# Fitting a helical minibinder to RecX

A surface that mixes hydrocarbon with both kinds of charge poses a double problem: a binder must cover the oily parts without leaving charged groups short of water or a partner. This site on the regulatory protein RecX from Paenalcaligenes posed that problem, with leucines and a tryptophan lying among acidic and basic residues.

Target sequence: MDFLSRREHSRLELQRKLQRHSDDLEAINQLLDELQAQNWLCDERFTQSLINRRAHKFGTRRLLQELRQQGIDAQHIDLALEQLQDSEFERALEVWERKFGTAPTDQKSYAKQHRFMASRGFSPDLLRKILDRFNEAI

Starting sequence of the 67-residue minibinder: SEEELEERKRRLSEFLRKINEKIAAKIVDRMLAEGSSPEELEEAFEKAEFLALFARQILKYGDFEED

Co-folded model of the target and the binder:
């Protein structure tokens, strides 16, 4: 059974929060080691929780950046990459449909859509692929 | 069930209390090796208790400052 915490925390995320209240890094690390050993902290659960909460809004590049920033190691990053790449086009299409839903009519509107998709962390070529699929459905 | 939820809350509270005792013991051992005064030992003990309680609050309820 899962703990009652509101959401998962990475080890590094909790470390940063504790450091706001203490300079004793050795004591903080001892606390974190024990919490991890007792399975109150788990970077694998944190990784999956972040993906589950944010993948419908953001592309693979941004999600991996967030995971790295929260201290997730390269092995887990590689597993997350494989998982996220399989669904990235469909997730991008959903985000595009919600935000725009219509093909751009000039270069200015195309650049606007491209910048928005990039700001969400989607691959640079995905807008063209979305528009190709949109034209086929019409 | 509500009964299962309360049992899990009790186990979490007991677990964090045990963590605090272990951390406090290590802090005391470290500070005795450094020749720290009784006042410094008491302050370090109180800080360790606060960290354990604060971690429990974050893990149980989330960080309220986050949103």
């Amino acid at each position: 059974m899962d703990f009652l915490s509101r959401r998962e925390h990475s080890r590094l995320e909790l470390q940063r929060k504790l450091q706001r209240h203490s300079d004793d890094l050795e004591a903080i690390n001892q606390l974190l080691d024990e919490l991890q050993a007792q399975n109150w902290l788990c970077d694998e659960r944190f990784t999956q929780s972040l993906i589950n909460r944010r993948a419908h809004k953001f592309g693979t590049r941004r999600l991996l950046q967030e995971l790295r920033q929260q201290g997730i190691d390269a092995q887990h990053i590689d597993l997350a990459l494989e998982q996220l790449q399989d669904s990235e086009f469909e997730r991008a299409l959903e985000v595009w449909e919600r935000k725009f839903g219509t093909a751009p009519t000039d270069q200015k509107s195309y650049a606007k859509q491209h910048r928005f998709m990039a700001s969400r962390g989607f691959s640079p070529d995905l807008l063209r692929k979305i528009l190709d699929r949109f034209n086929e459905a019409i | 069930s509500e009964e299962e939820l309360e049992e899990r809350k009790r186990r979490l509270s007991e677990f964090l209390r045990k963590i605090n005792e272990k951390i406090a013991a290590k802090i005391v051992d470290r500070m005795l090796a450094e020749g720290s005064s009784p006042e410094e030992l008491e302050e370090a003990f109180e800080k360790a208790e606060f960290l354990a309680l604060f971690a429990r609050q974050i893990l149980k309820y989330g960080d309220f400052e986050e949103d």

All structures and binding changes described here came from computation, not from experiment. The starting design could not be placed reliably on RecX. Each mutant was built from, and compared with, the best design so far, called the baseline.

## 1. Positions 45 and 60

With lysine in place of Phe45 and valine in place of Lys60, both in the binder's second helix, predicted binding was far stronger. A credible complex emerged, although Lys45 had no steady partner and Val60 only grazed target Ser5 and Arg6. Removing a positive charge near that arginine may have helped, but neither edit was tested alone. Both entered the baseline.

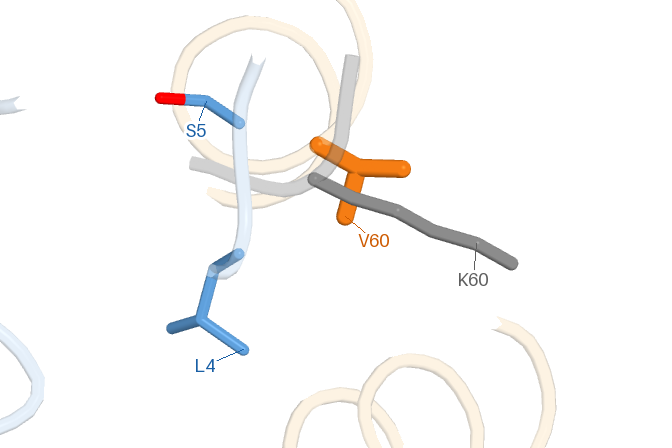
Valine in place of Lys60 near target Leu4 and Ser5, with the old side chain gray, the new one orange and target residues blue. Here and below, any dashes link polar atoms that lie close in one sampled model; only those that persist from model to model count as bonds in the text.

## 2. Position 23

Leucine in place of Ile23, in the first helix, left predicted binding about the same and was not kept. Isoleucine had rested against target Gln30 and Leu31, whereas leucine met Ala27 and Gln30. Binder Ile19 also lost target Leu31. The two similarly sized hydrocarbons seemed interchangeable here.

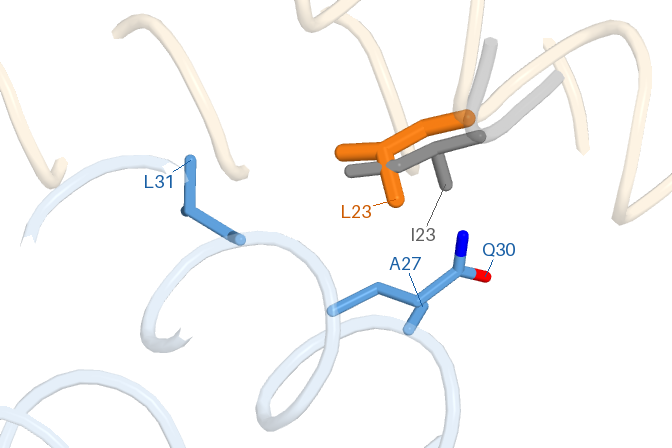
Leucine in place of Ile23, with target Ala27, Gln30 and Leu31.

## 3. Positions 30 and 60

The mutant with histidine in place of Arg30 and glutamine in place of Val60 was predicted to bind far more weakly. It had no dependable placement and was discarded. Arg30, in the first helix, had formed salt bridges with target Asp24 and Glu26, which a shorter, mostly neutral histidine would struggle to replace. The polar glutamine may also have contributed.

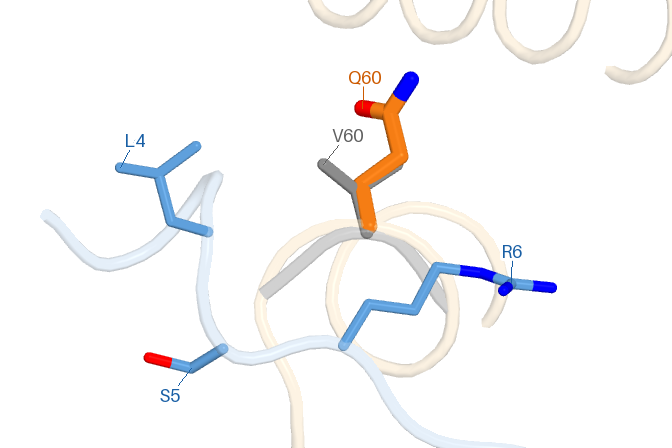
Glutamine in place of Val60, with target Leu4, Ser5 and Arg6.

## 4. Position 61

Tryptophan in place of Tyr61 was expected neither to help nor to hurt, so the baseline stood. This second-helix tyrosine had only brushed target Arg6, and the larger ring found no lasting contact, suggesting that little was at stake.

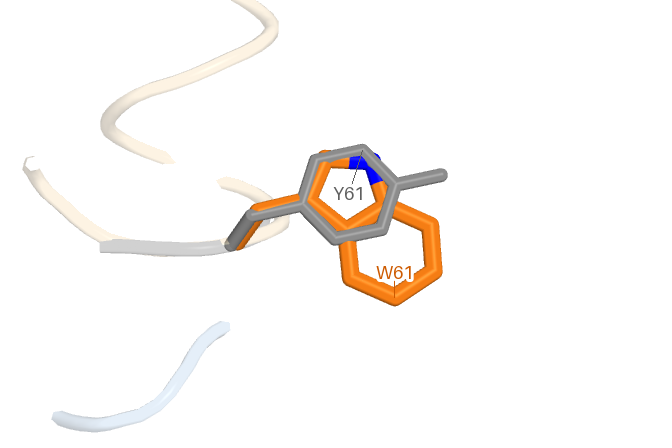
Tryptophan in place of Tyr61, with no target residue near enough to draw.

## 5. Positions 63 and 65

With glutamate in place of Asp63 and methionine in place of Glu65, the modelled interface deteriorated, and both edits were dropped. In the binder's terminal loop, Asp63 had lain against target Lys17 and formed a salt bridge with target Arg20, which Glu65 lightly touched. Neither replacement held a contact. Keeping the charge at 63 was thus not enough in this pair, perhaps because reach or the nearby acid also mattered.

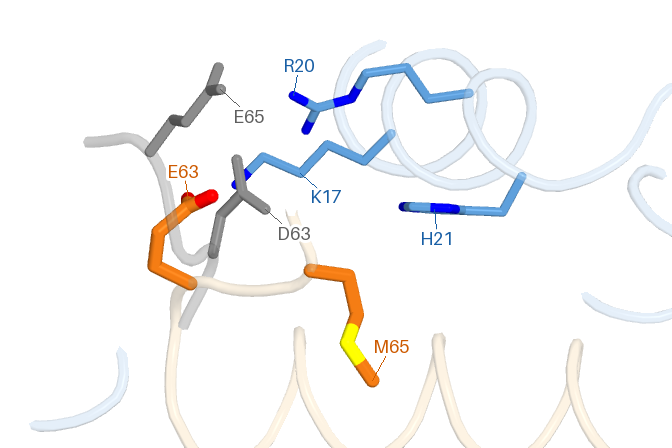
Glutamate in place of Asp63 and methionine in place of Glu65, with target Lys17, Arg20 and His21.

## 6. Positions 8 and 55

Tyrosine in place of Arg8, together with glycine in place of Ala55, was expected to reduce affinity. In the first helix, Arg8 had paired with target Asp2 and leaned on Leu4; tyrosine instead hydrogen-bonded to target Arg6 and touched Trp40. Glycine lost alanine's faint contact with target Leu31 and may have loosened the second helix. Among other shifts, binder Arg30 lost its bridge to target Asp24. The cause remained unresolved, and neither edit was kept.

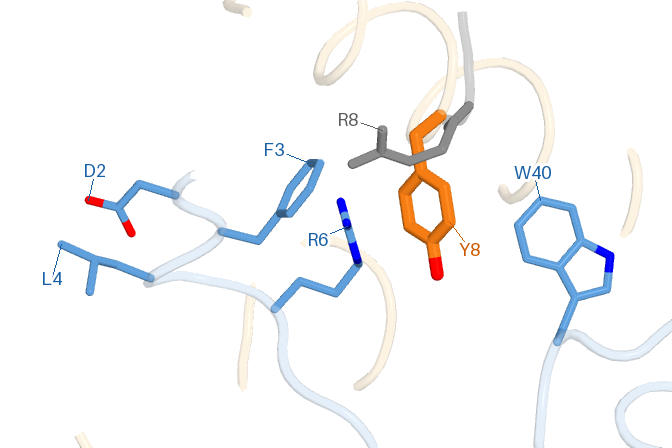
Tyrosine in place of Arg8, with target Asp2, Leu4, Arg6 and Trp40.

## 7. Position 4

Predicted binding was essentially unchanged by tyrosine in place of Glu4, and the baseline stayed. Early in the first helix, glutamate had lacked a regular partner, while the ring reached target Phe3. An added contact evidently did not guarantee a gain.

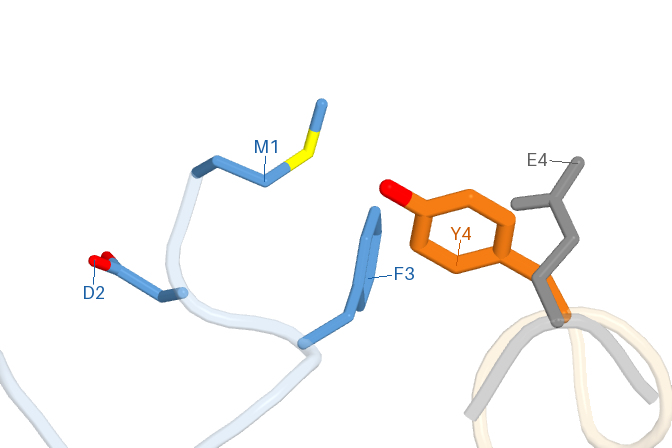
Tyrosine in place of Glu4, with target Met1, Asp2 and Phe3.

## 8. Position 22

Isoleucine in place of Lys22 was expected to hurt and was set aside. Lysine had extended from the first helix to form a salt bridge with target Glu34, whereas the short, uncharged isoleucine engaged nothing consistently. As a lone edit, it gave fairly direct evidence that this charge pair mattered.

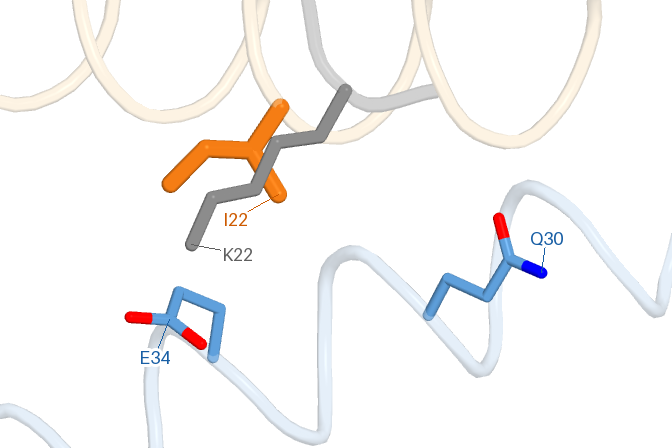
Isoleucine in place of Lys22, with target Gln30 and Glu34.

## 9. Positions 15 and 66

Methionine in place of Phe15 and valine in place of Glu66 made predicted binding weaker. The first-helix ring had nestled among target Glu34, Leu35, Gln38 and Trp40; methionine retained only the last two, and binder Arg11 lost that tryptophan. In the loop, valine skimmed target Phe3, while glutamate had had no steady partner. Losing the broad ring seemed the likelier cause, though it was not isolated. The baseline was retained.

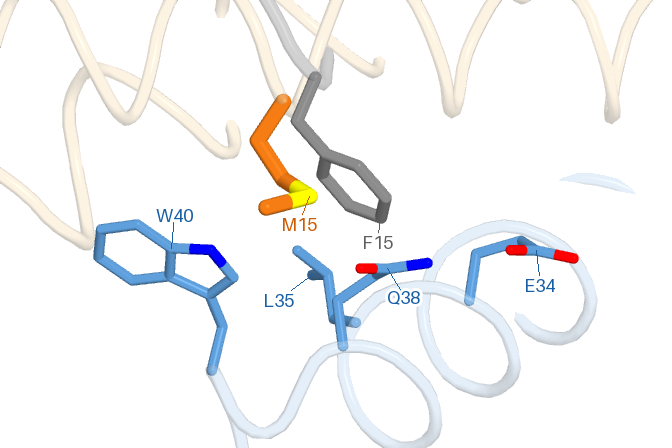
Methionine in place of Phe15, with target Glu34, Leu35, Gln38 and Trp40.

## 10. Positions 15, 58 and 63

With tyrosine in place of Phe15, threonine in place of Ile58 and arginine in place of Asp63, the modelled interface deteriorated sharply. No trustworthy arrangement remained, and the mutant was dropped. Ile58, in the second helix, had covered target His9, Leu14 and Lys17. A smaller polar residue there, an added hydroxyl at 15, or a positive charge facing target Lys17 and Arg20 could each have been responsible.

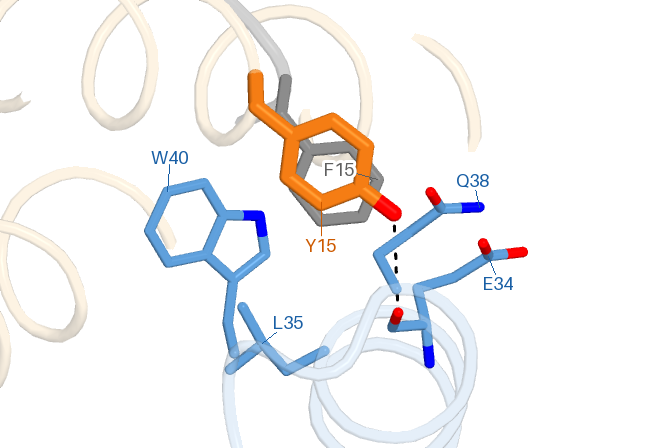
Tyrosine in place of Phe15, with target Glu34, Leu35, Gln38 and Trp40.

## 11. Positions 22, 23 and 30

Histidine in place of Lys22, tryptophan in place of Ile23 and glutamate in place of Arg30 were together expected to reduce affinity greatly. The binder's position became uncertain, and none was carried forward. The edits removed positive partners for target Glu34, Asp24 and Glu26, and plausibly added both charge repulsion and crowding.

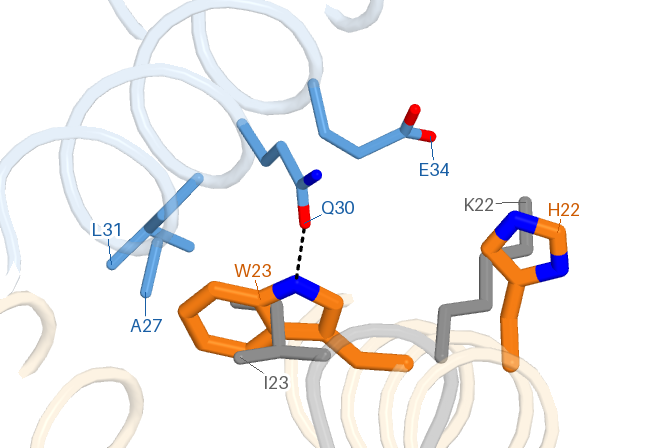
Tryptophan in place of Ile23 and histidine in place of Lys22, with target Ala27, Gln30, Leu31 and Glu34.

## 12. Position 54

With tyrosine in place of Phe54, the design was predicted to bind about as tightly as before, so phenylalanine stayed. The second-helix ring kept target His21 and added Leu18. Gains and losses elsewhere may have cancelled: binder Leu51, for example, reached target Ser22 but left Ala27 and Ile28.

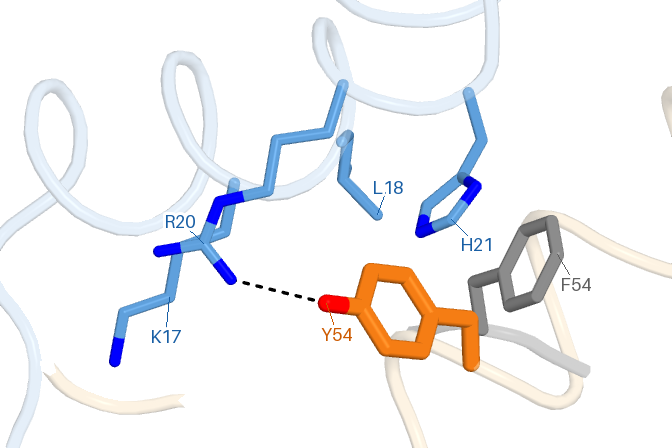
Tyrosine in place of Phe54, with target Lys17, Leu18, Arg20 and His21.

## 13. Position 8

Aspartate in place of Arg8 was expected to enhance affinity, and it joined the baseline. The charge reversal traded contacts with target Asp2 and Leu4 for a salt bridge with Arg6 and contact with Trp40. Binder Leu12 also settled against target Arg6, and binder Glu66 paired with target Lys17. Tyrosine at 8 had reached the same two target residues, so charge pairing may have been the difference, although that mutant's glycine clouded the comparison.

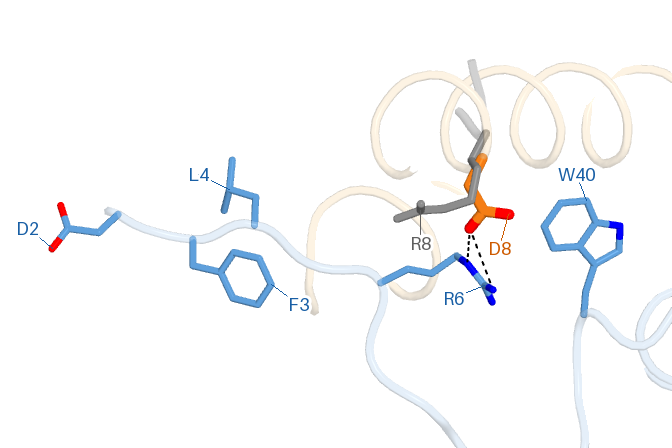
Aspartate in place of Arg8, with target Asp2, Leu4, Arg6 and Trp40.

## 14. Positions 26, 58 and 66

With glutamine in place of Lys26, serine in place of Ile58 and glutamine in place of Glu66, predicted binding was far weaker. Binder Gln26 gained a hydrogen bond to target Gln30, and Ser58 a backbone hydrogen bond to target His9. These apparently could not repay the loss of isoleucine's packing against target His9 and Lys17 and glutamate's salt bridges with target Arg7 and Lys17. The baseline stood.

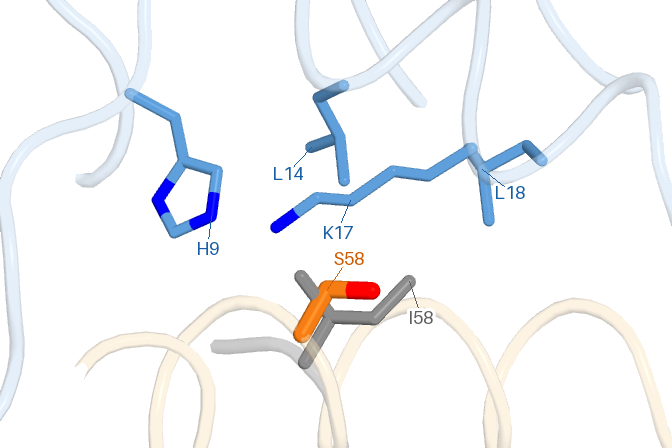
Serine in place of Ile58, with target His9, Leu14, Lys17 and Leu18.

## 15. Positions 16, 55 and 65

Phenylalanine in place of Leu16, arginine in place of Ala55 and glutamine in place of Glu65 were expected to hurt severely. The mutant yielded no convincing complex and was discarded. Leu16 and Ala55 had sat just within reach of target Leu31 and neighbouring leucines, where extra bulk or buried charge may have fitted poorly. Glutamine also removed the charge that had paired Glu65 with target Arg20.

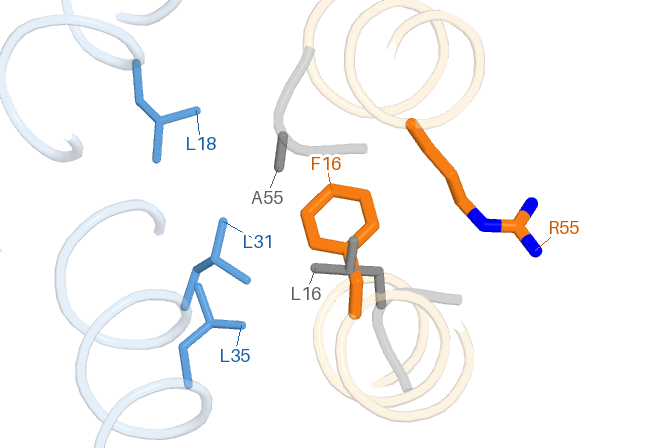
Phenylalanine in place of Leu16 and arginine in place of Ala55, laid onto the earlier design's pose beside target Leu18, Leu31 and Leu35.

## 16. Positions 19, 23 and 48

With leucine in place of Ile19, methionine in place of Ile23 and isoleucine in place of Ala48, the modelled interface improved, and all three were kept. Position 19 still met target Leu31 and Glu34, position 23 still met target Ala27, Gln30 and Leu31, and position 48 remained without a steady partner. Binder Ala55 closed onto target Leu31 and binder Leu59 onto target His9, while Asp8 lost target Trp40. A subtly better fit was plausible, but no single edit could be credited.

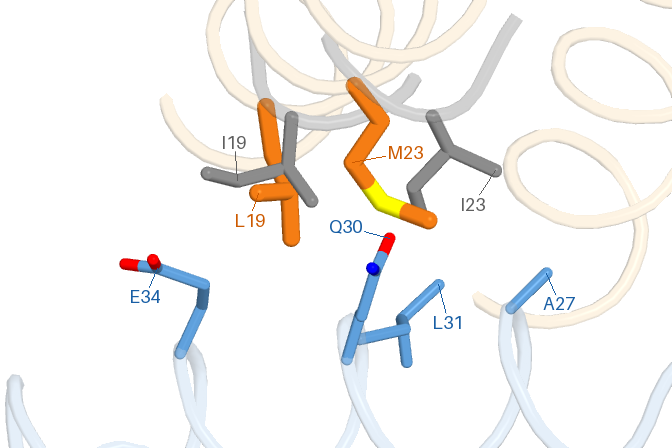
Methionine in place of Ile23 and leucine in place of Ile19, with target Ala27, Gln30, Leu31 and Glu34.

## What RecX wanted from a binder

Mutant 16 was the best overall and was predicted to bind far more tightly than the start. It carried Asp8, Leu19, Met23, Lys45, Ile48 and Val60.

Final sequence: SEEELEEDKRRLSEFLRKLNEKMAAKIVDRMLAEGSSPEELEEAKEKIEFLALFARQILVYGDFEED

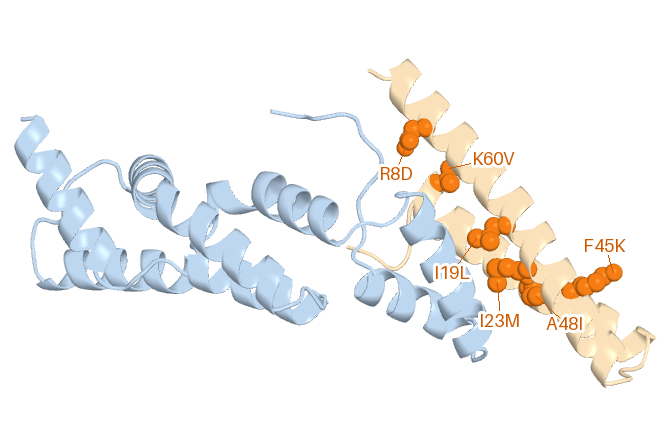
The final complex, with the target pale blue, the binder pale orange and side chains that differ from the start as orange spheres.

The predictions favored a nonpolar centre: phenylalanine at binder position 15 against target Leu35 and Trp40, leucine-sized side chains at 19 and 23 over target Leu31, and binder Leu51, Ala55, Ile58 and Leu59 along the target's leucines. Around it they favored complementary charges: an acid at 8 for target Arg6, bases at 22 and 30 for target Glu34 and Glu26, and acids at 63, 65 and 66 for the target's Arg7, Lys17 and Arg20.

They disfavored removing the charge at 22. On the less certain evidence of combined edits, they also argued against neutralizing or reversing the charges at 30 and in the loop, replacing Phe15, putting small polar residues at 58 or glycine at 55, and adding much bulk at 16, 23 or 55.